An aspartate on a helix of a bacterial B12-binding domain-containing protein lies at the heart of this binding site. In the starting design, an antibody Fv, the third heavy-chain loop hydrogen-bonds to it through both backbone and side chain, while other loops reach across neighboring parts of the target.

Target sequence: MPERRWRHRKERIMALNKFGFIFTGEGLDPCSDRAVIEKGQFSAIIIGMSNPDGVEKIAQELVQDGVQLIELCGGFGPLWTSRVINAIKNQIPVGSVGYGPESINMMAELFPAT

Starting Fv: VH: QVQLQESGPGLVKPSETLSLTCTVSGFLVGNNVWHWVRQAPGKGLEWLGVIYINLSTNYNTPFTSRLTISVDTSKNQFSLKLSSVTAADTAVYYCARLALTLKDHWGQGTLVTVSS VL: EIVLTQSPDFQSVTPKEKVTITCRASQSIGSDLHWYQQKPDQSPKLLIKHAKVLVSGIPSRFSGSGSGTDFTLTINSLEAEDAATYYCQQNDNFPTTFGQGTKLEIK

Every structure and binding change here comes from a computer model, and none was measured in the lab. Binder residues carry a VH or VL label, and unlabeled residues belong to the target. Numbering is sequential along each chain. Each design is built on the current lead, the best so far, and compared with it.

## Design 1: VH A99L

VH A99, in CDR-H3, only grazes the central aspartate, D65. For the VH A99L variant, predicted binding to the target deteriorates. The leucine does rest against D65, but VH L100 loses its backbone hydrogen bond to R34, and VH L102 moves from K18 to V36. The extra bulk probably nudges the loop out of place, and the starting Fv remains the current lead.

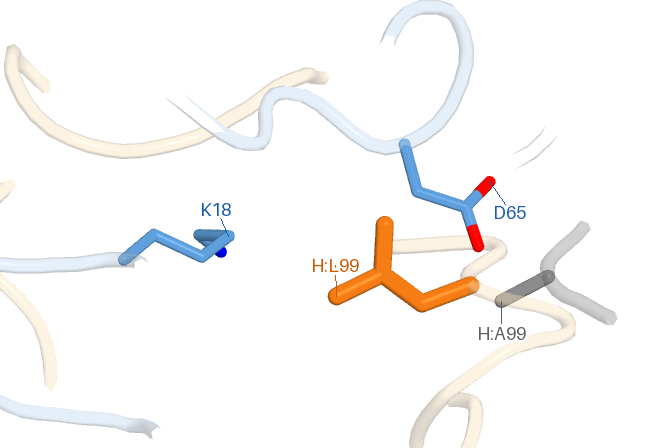
VH A99L beside K18 and D65, with the old side chain in gray, the new one in orange and target residues in blue. These views use one predicted model apiece and draw its polar contacts as dashes; the text goes by what most predictions agree on, which may be fewer bonds.

## Design 2: VH L28S and VH L100V

VH L28 lies against Q41, while VH L100 contacts E61 and hydrogen-bonds through its backbone to R34 and D65. Per the model, binding moves downward after VH L28S and VH L100V. Both positions lose their packing, and the bond to R34 disappears, as does the salt bridge from VL K52 to D29. The shorter side chains may lack reach, though neither edit can be blamed alone.

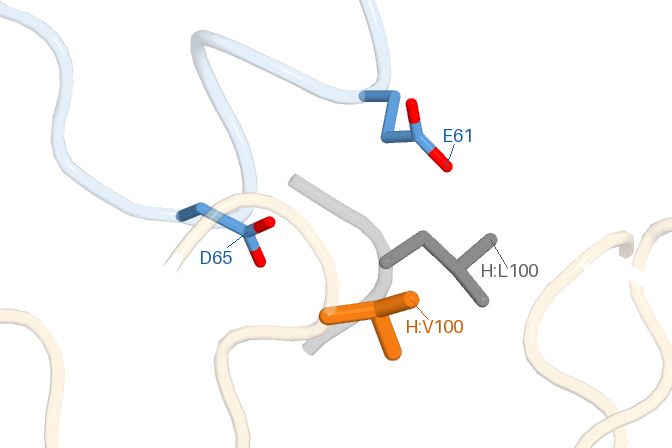
VH L100V with target residues E61 and D65.

## Design 3: VL V53I

VL V53, in CDR-L2, sits against C31 and S32 on a target loop. With VL V53I, predicted binding goes down. Isoleucine touches the same residues, but neighboring VL K52 loses its salt bridge to D29. The added carbon seems to disturb the fit between the loops without finding a new partner.

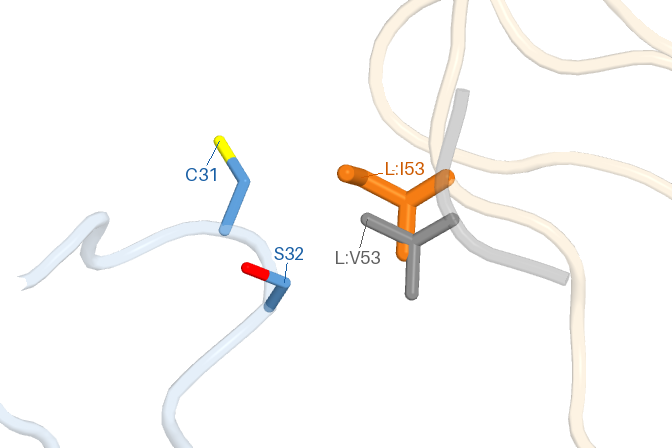
VL V53I next to target residues C31 and S32.

## Design 4: VH V33A

VH V33, in CDR-H1, leans on D65. Should VH V33A be made, recognition of the target is expected to deteriorate. The alanine meets Q64 instead and the Fv shifts, picking up contacts with Q68 and Q91 while giving up Q41 and the packing on N17. Valine's branched side chain may help set how the antibody sits on the helix.

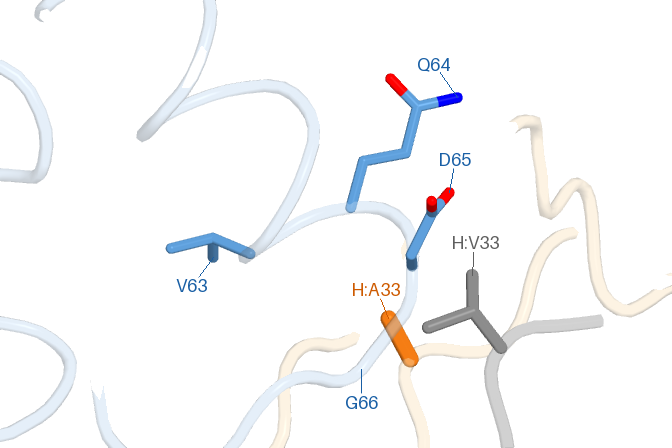
VH V33A alongside target residues V63, Q64, D65 and G66.

## Design 5: VH G26L and VH N32Y

In CDR-H1, VH G26 brushes Q41, and VH N32 hydrogen-bonds to K18 on a target strand. As a result of VH G26L and VH N32Y, predicted affinity falls. The model cannot place this Fv reliably, so there are no new contacts to interpret. Losing either glycine's flexibility or asparagine's hydrogen bond could be responsible.

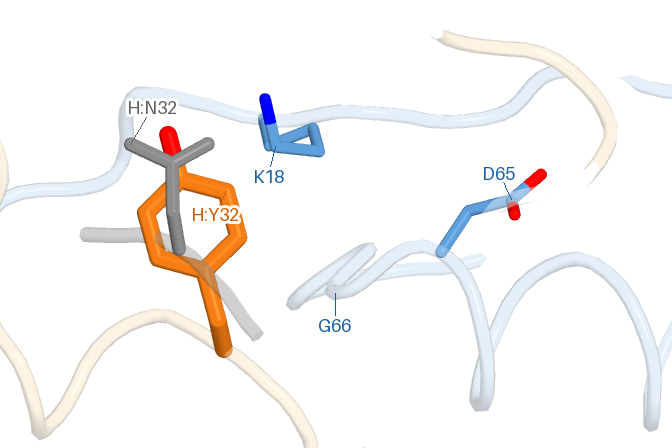
VH N32Y near target residues K18, D65 and G66.

## Design 6: VH N32W

Here the asparagine that bonds to K18 changes alone, in the edit VH N32W. Predicted affinity for the target: far worse. No dependable binding arrangement emerges. Tryptophan is much larger and has no side-chain oxygen to accept a bond from lysine, so this result and the tyrosine design both fit a preference for a compact polar residue.

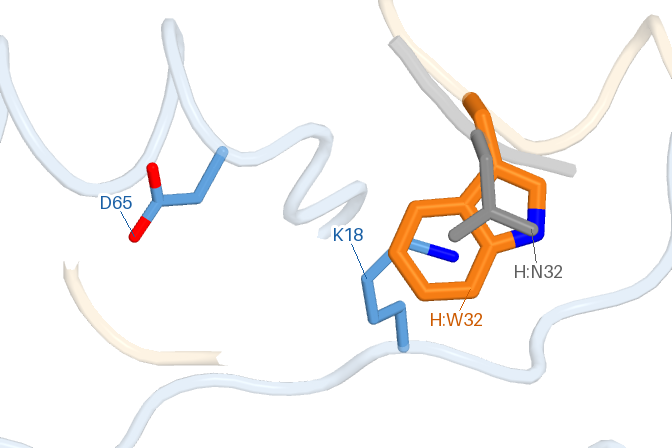
VH N32W with target residues K18 and D65.

## Design 7: VH N31H

VH N31 lies against N17 and hydrogen-bonds to it, while its backbone bonds to K18. For the VH N31H variant, modelled binding persists about unchanged. Histidine keeps all these contacts, probably because its ring nitrogens can stand in for asparagine's amide. The edit is not carried forward.

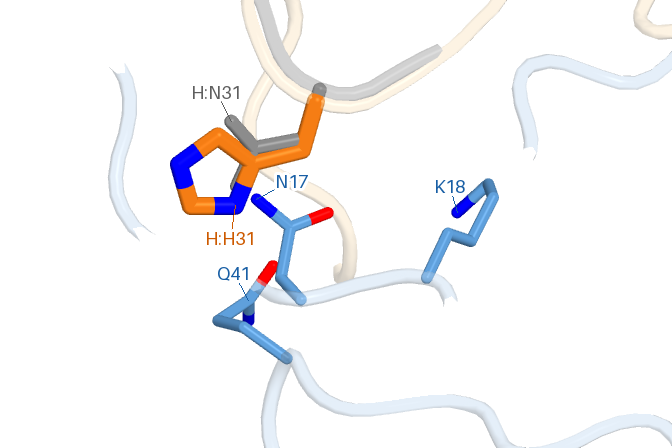
VH N31H among target residues N17, K18 and Q41.

## Design 8: VH L102I

VH L102, in CDR-H3, nestles against the strand residues K18 and I45. Per the model, VH L102I moves binding downward from the current lead. Isoleucine leaves both partners for V36, and VH L100 loses its bond to R34, although contacts form elsewhere with K57, Q64 and G66. The side chains are the same size, so branching closer to the backbone is the likely problem.

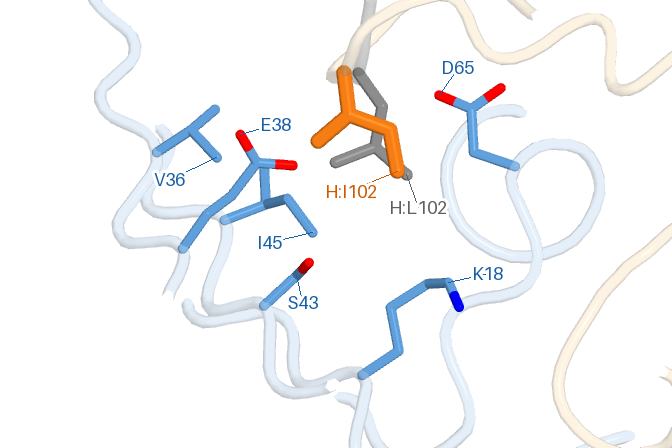
VH L102I with nearby target residues including K18, V36 and I45.

## Design 9: VH T101A and VL H50W

VH T101 hydrogen-bonds to D65 through backbone and side chain, and touches I45, E61 and L62. VL H50 contacts C31 and hydrogen-bonds to E61. What happens to predicted binding with VH T101A and VL H50W is that it goes down. The modelled complex is too uncertain to read. Removing the hydroxyl that meets D65 could matter, as could crowding E61 with a larger ring, but the effects cannot be separated.

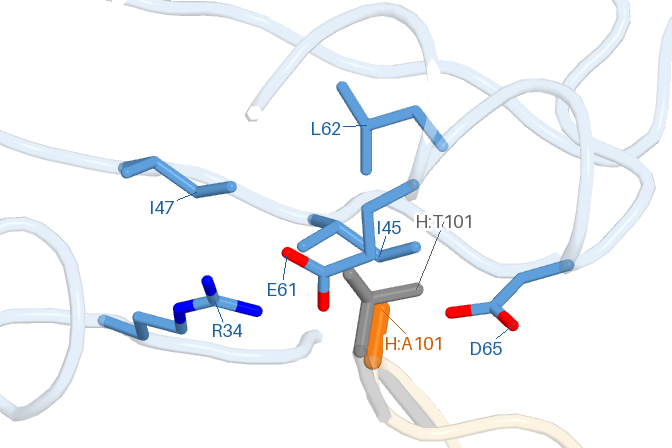
VH T101A amid target residues including I45, E61, L62 and D65.

## Design 10: VH K103A and VL V53Q

VH K103 has no lasting contact with the target, whereas VL V53 rests on C31 and S32. Should VH K103A and VL V53Q be made, recognition is predicted to deteriorate sharply. The model finds no convincing placement for the Fv. A long, polar glutamine may fit poorly where valine sat, or the lysine may support CDR-H3 indirectly.

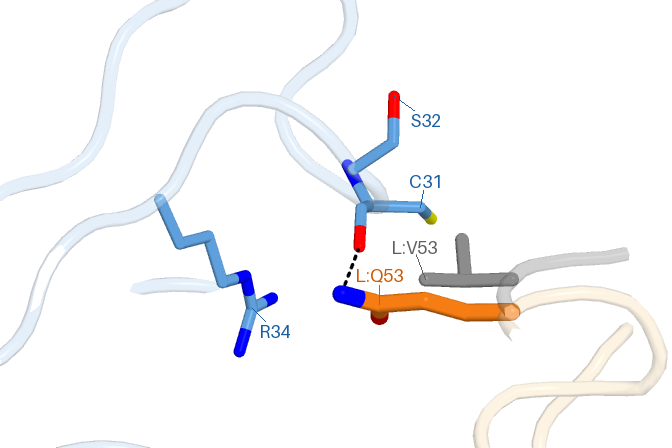
VL V53Q near target residues C31, S32 and R34.

## Design 11: VH L102K

This edit replaces the leucine lying on K18 and I45 with lysine. As a result of VH L102K, much of the predicted affinity is lost. The structure is too uncertain to show why, but a positive charge would plausibly be repelled by K18 and be costly to bury against I45. Together with the isoleucine result, this suggests that both shape and nonpolar character count here.

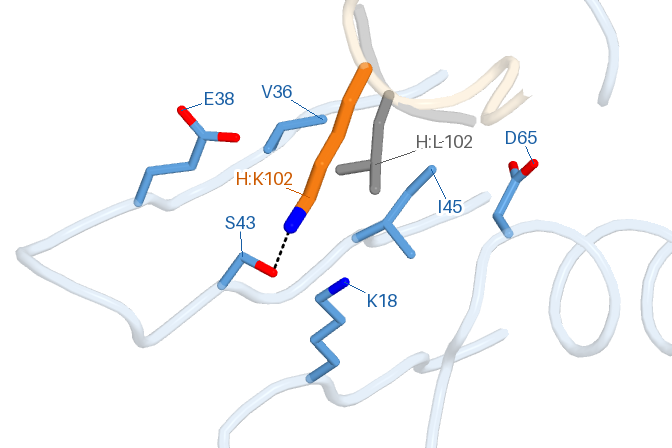
VH L102K with target residues including K18, E38 and I45.

## Design 12: VH T101S

VH T101S removes a methyl group from the threonine that bonds to D65 and touches I45, E61 and L62. Predicted affinity for the target: improved. Serine keeps the D65 hydrogen bonds and the I45 contact but no longer presses on E61 or L62. VH A99 settles against D65, while VH L100 loses its bond to R34. A slimmer residue that retains the hydroxyl probably lets the loop seat more comfortably. This design becomes the current lead.

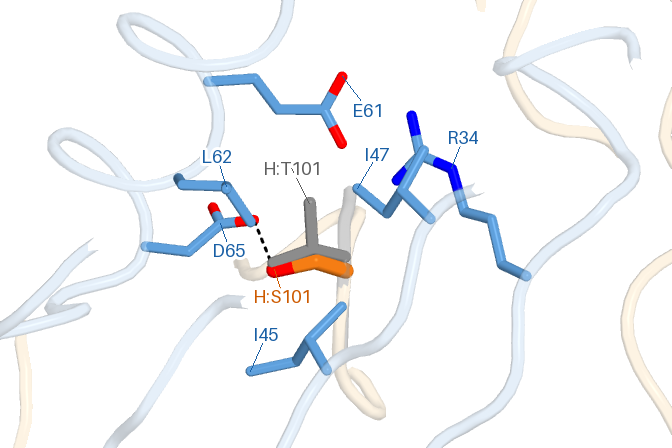
VH T101S amid target residues including R34, I45, E61 and D65.

## Design 13: VL P95L

VL P95, in CDR-L3, makes no consistent contact with the target. For the VL P95L variant, predicted binding improves. Leucine has no regular partner either, yet VH S101 gains hydrogen bonds to R34 and E61, and VL H50 gains one to R34. VH L28 loses its backbone bond to Q41. The benefit looks indirect: releasing proline's backbone constraint may adjust how the loops of VH and VL sit together. The edit joins VH T101S in the current lead.

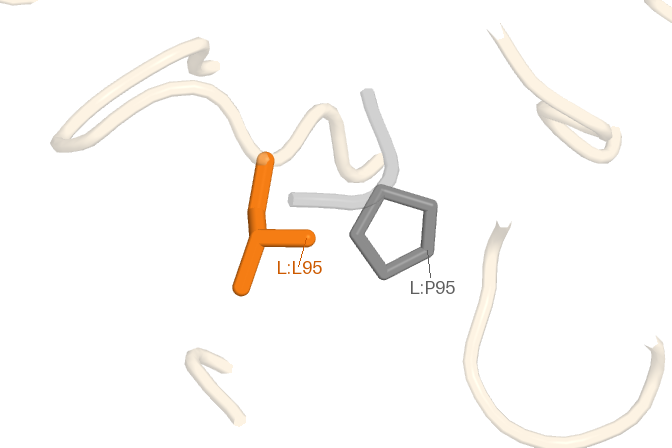
VL P95L, with no target residue close enough to be drawn.

## Design 14: VL S31H and VL N91R

VL S31 just reaches C31, while VL N91 lies against Q64 and bonds to it through the backbone. Per the model, binding moves upward after VL S31H and VL N91R. The histidine now rests on C31, as does VL K52, and the arginine keeps only the backbone bond to Q64. Fuller coverage of C31 may help, as may a positive charge near the acidic helix, although no new salt bridge appears. Neither edit is tested alone, and both are carried forward.

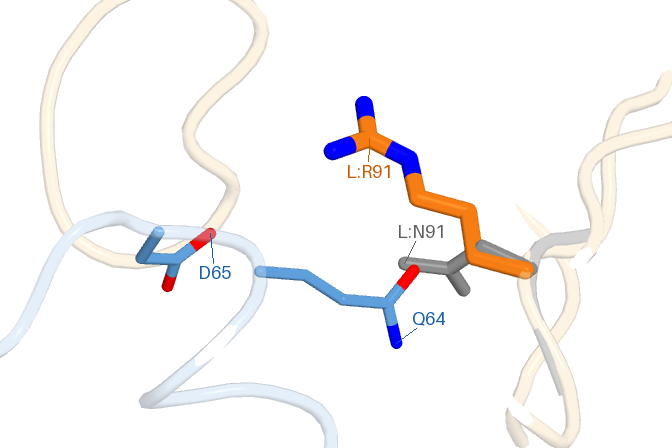
VL N91R beside target residues Q64 and D65.

## Design 15: VH Y52F

VH Y52, in CDR-H2, lies against Q64. With VH Y52F, predicted binding more or less stays put. Phenylalanine keeps that contact and adds V63, while VH N31 picks up I13. The ring appears to do the work, with little help from the hydroxyl. The current lead keeps its tyrosine.

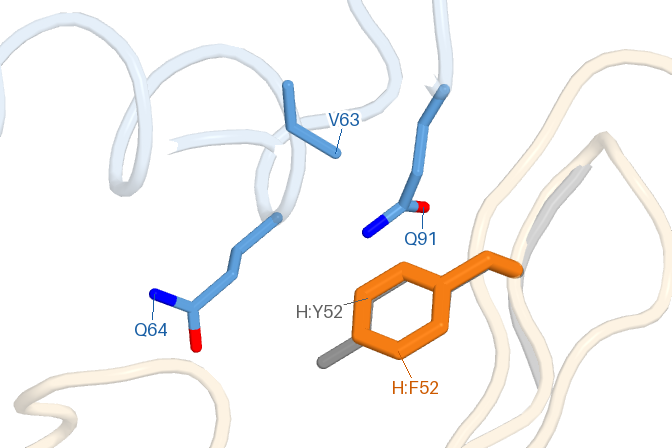
VH Y52F with target residues V63, Q64 and Q91.

## Design 16: VL F94Y

VL F94, in CDR-L3, covers a helical patch formed by Q60, V63, Q64 and I88. Should VL F94Y be made, recognition is expected to continue largely unaltered. Tyrosine holds all of the patch except I88, and VL N93 loses its hydrogen bond to Q60. Either ring seems to supply the main packing, and the edit is not kept.

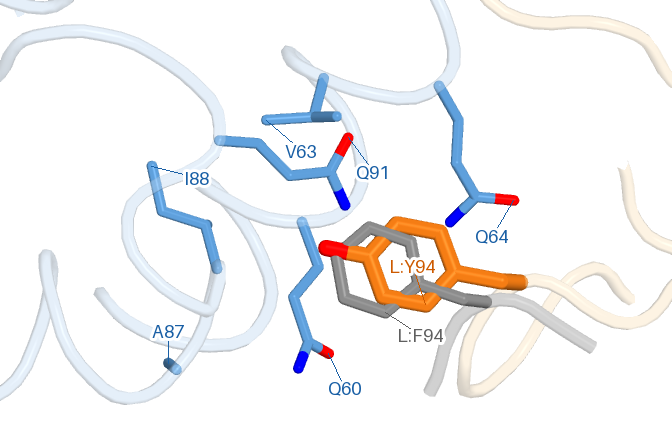
VL F94Y facing target residues including Q60, V63, Q64 and I88.

## Design 17: VH S56K

VH S56, in CDR-H2, makes only glancing contact with Q91. As a result of VH S56K, predicted affinity is neither clearly gained nor lost. The lysine finds no stable partner and probably points into solvent at the rim of the interface. Serine stays.

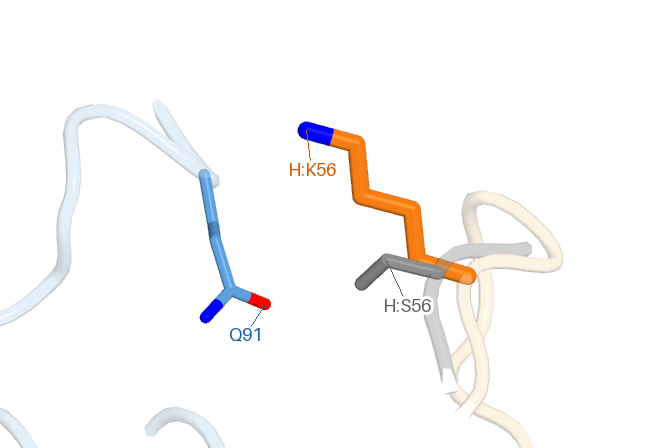
VH S56K near target residue Q91.

## What this target wants

The best of the series is design 14, which carries VH T101S, VL S31H, VL N91R and VL P95L. It is predicted to bind far better than the starting Fv, and its interface is modelled with confidence.

Final Fv: VH: QVQLQESGPGLVKPSETLSLTCTVSGFLVGNNVWHWVRQAPGKGLEWLGVIYINLSTNYNTPFTSRLTISVDTSKNQFSLKLSSVTAADTAVYYCARLALSLKDHWGQGTLVTVSS VL: EIVLTQSPDFQSVTPKEKVTITCRASQSIGHDLHWYQQKPDQSPKLLIKHAKVLVSGIPSRFSGSGSGTDFTLTINSLEAEDAATYYCQQRDNFLTTFGQGTKLEIK

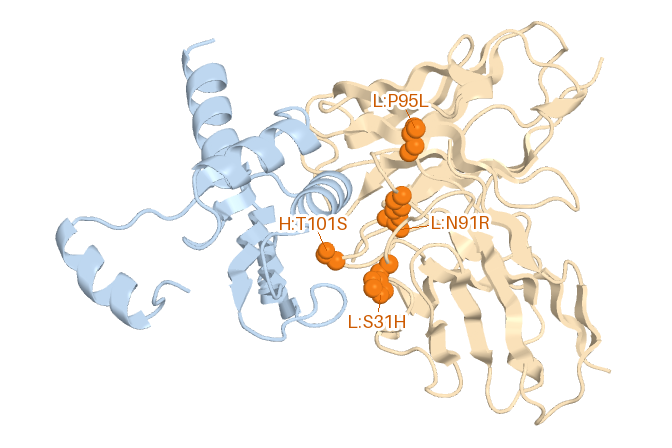
The whole final complex, with the target in pale blue, the binder in pale orange and side chains that differ from the start as orange spheres.

The predictions favor a CDR-H3 fitted closely around D65. That means a small alanine at VH 99, serine at VH 101 to hydrogen-bond with R34, E61 and D65, and leucine at VH 102 against K18 and I45. VH L100 adds packing on E61 and a backbone bond to D65. In CDR-H1, they favor a compact hydrogen-bond acceptor at VH 32 for K18, and valine over alanine at VH 33.

On the light chain, the favored design surrounds C31 with VL H31, VL H50, VL K52 and VL V53, and has salt bridges from VL K52 to D29 and from VL D92 to K57. Leucine is preferred to proline at VL 95, while VL H31 and VL R91 are supported only as a pair. Either phenylalanine or tyrosine serves near Q64 at VH 52 and VL 94, and there is room for histidine at VH 31 or lysine at VH 56.

The predictions argue most strongly against tryptophan at VH 32 and lysine at VH 102. They also discourage extra bulk at VH 99 or VL 53 and isoleucine at VH 102, where even a modest change of shape appears to unsettle the neighboring contacts.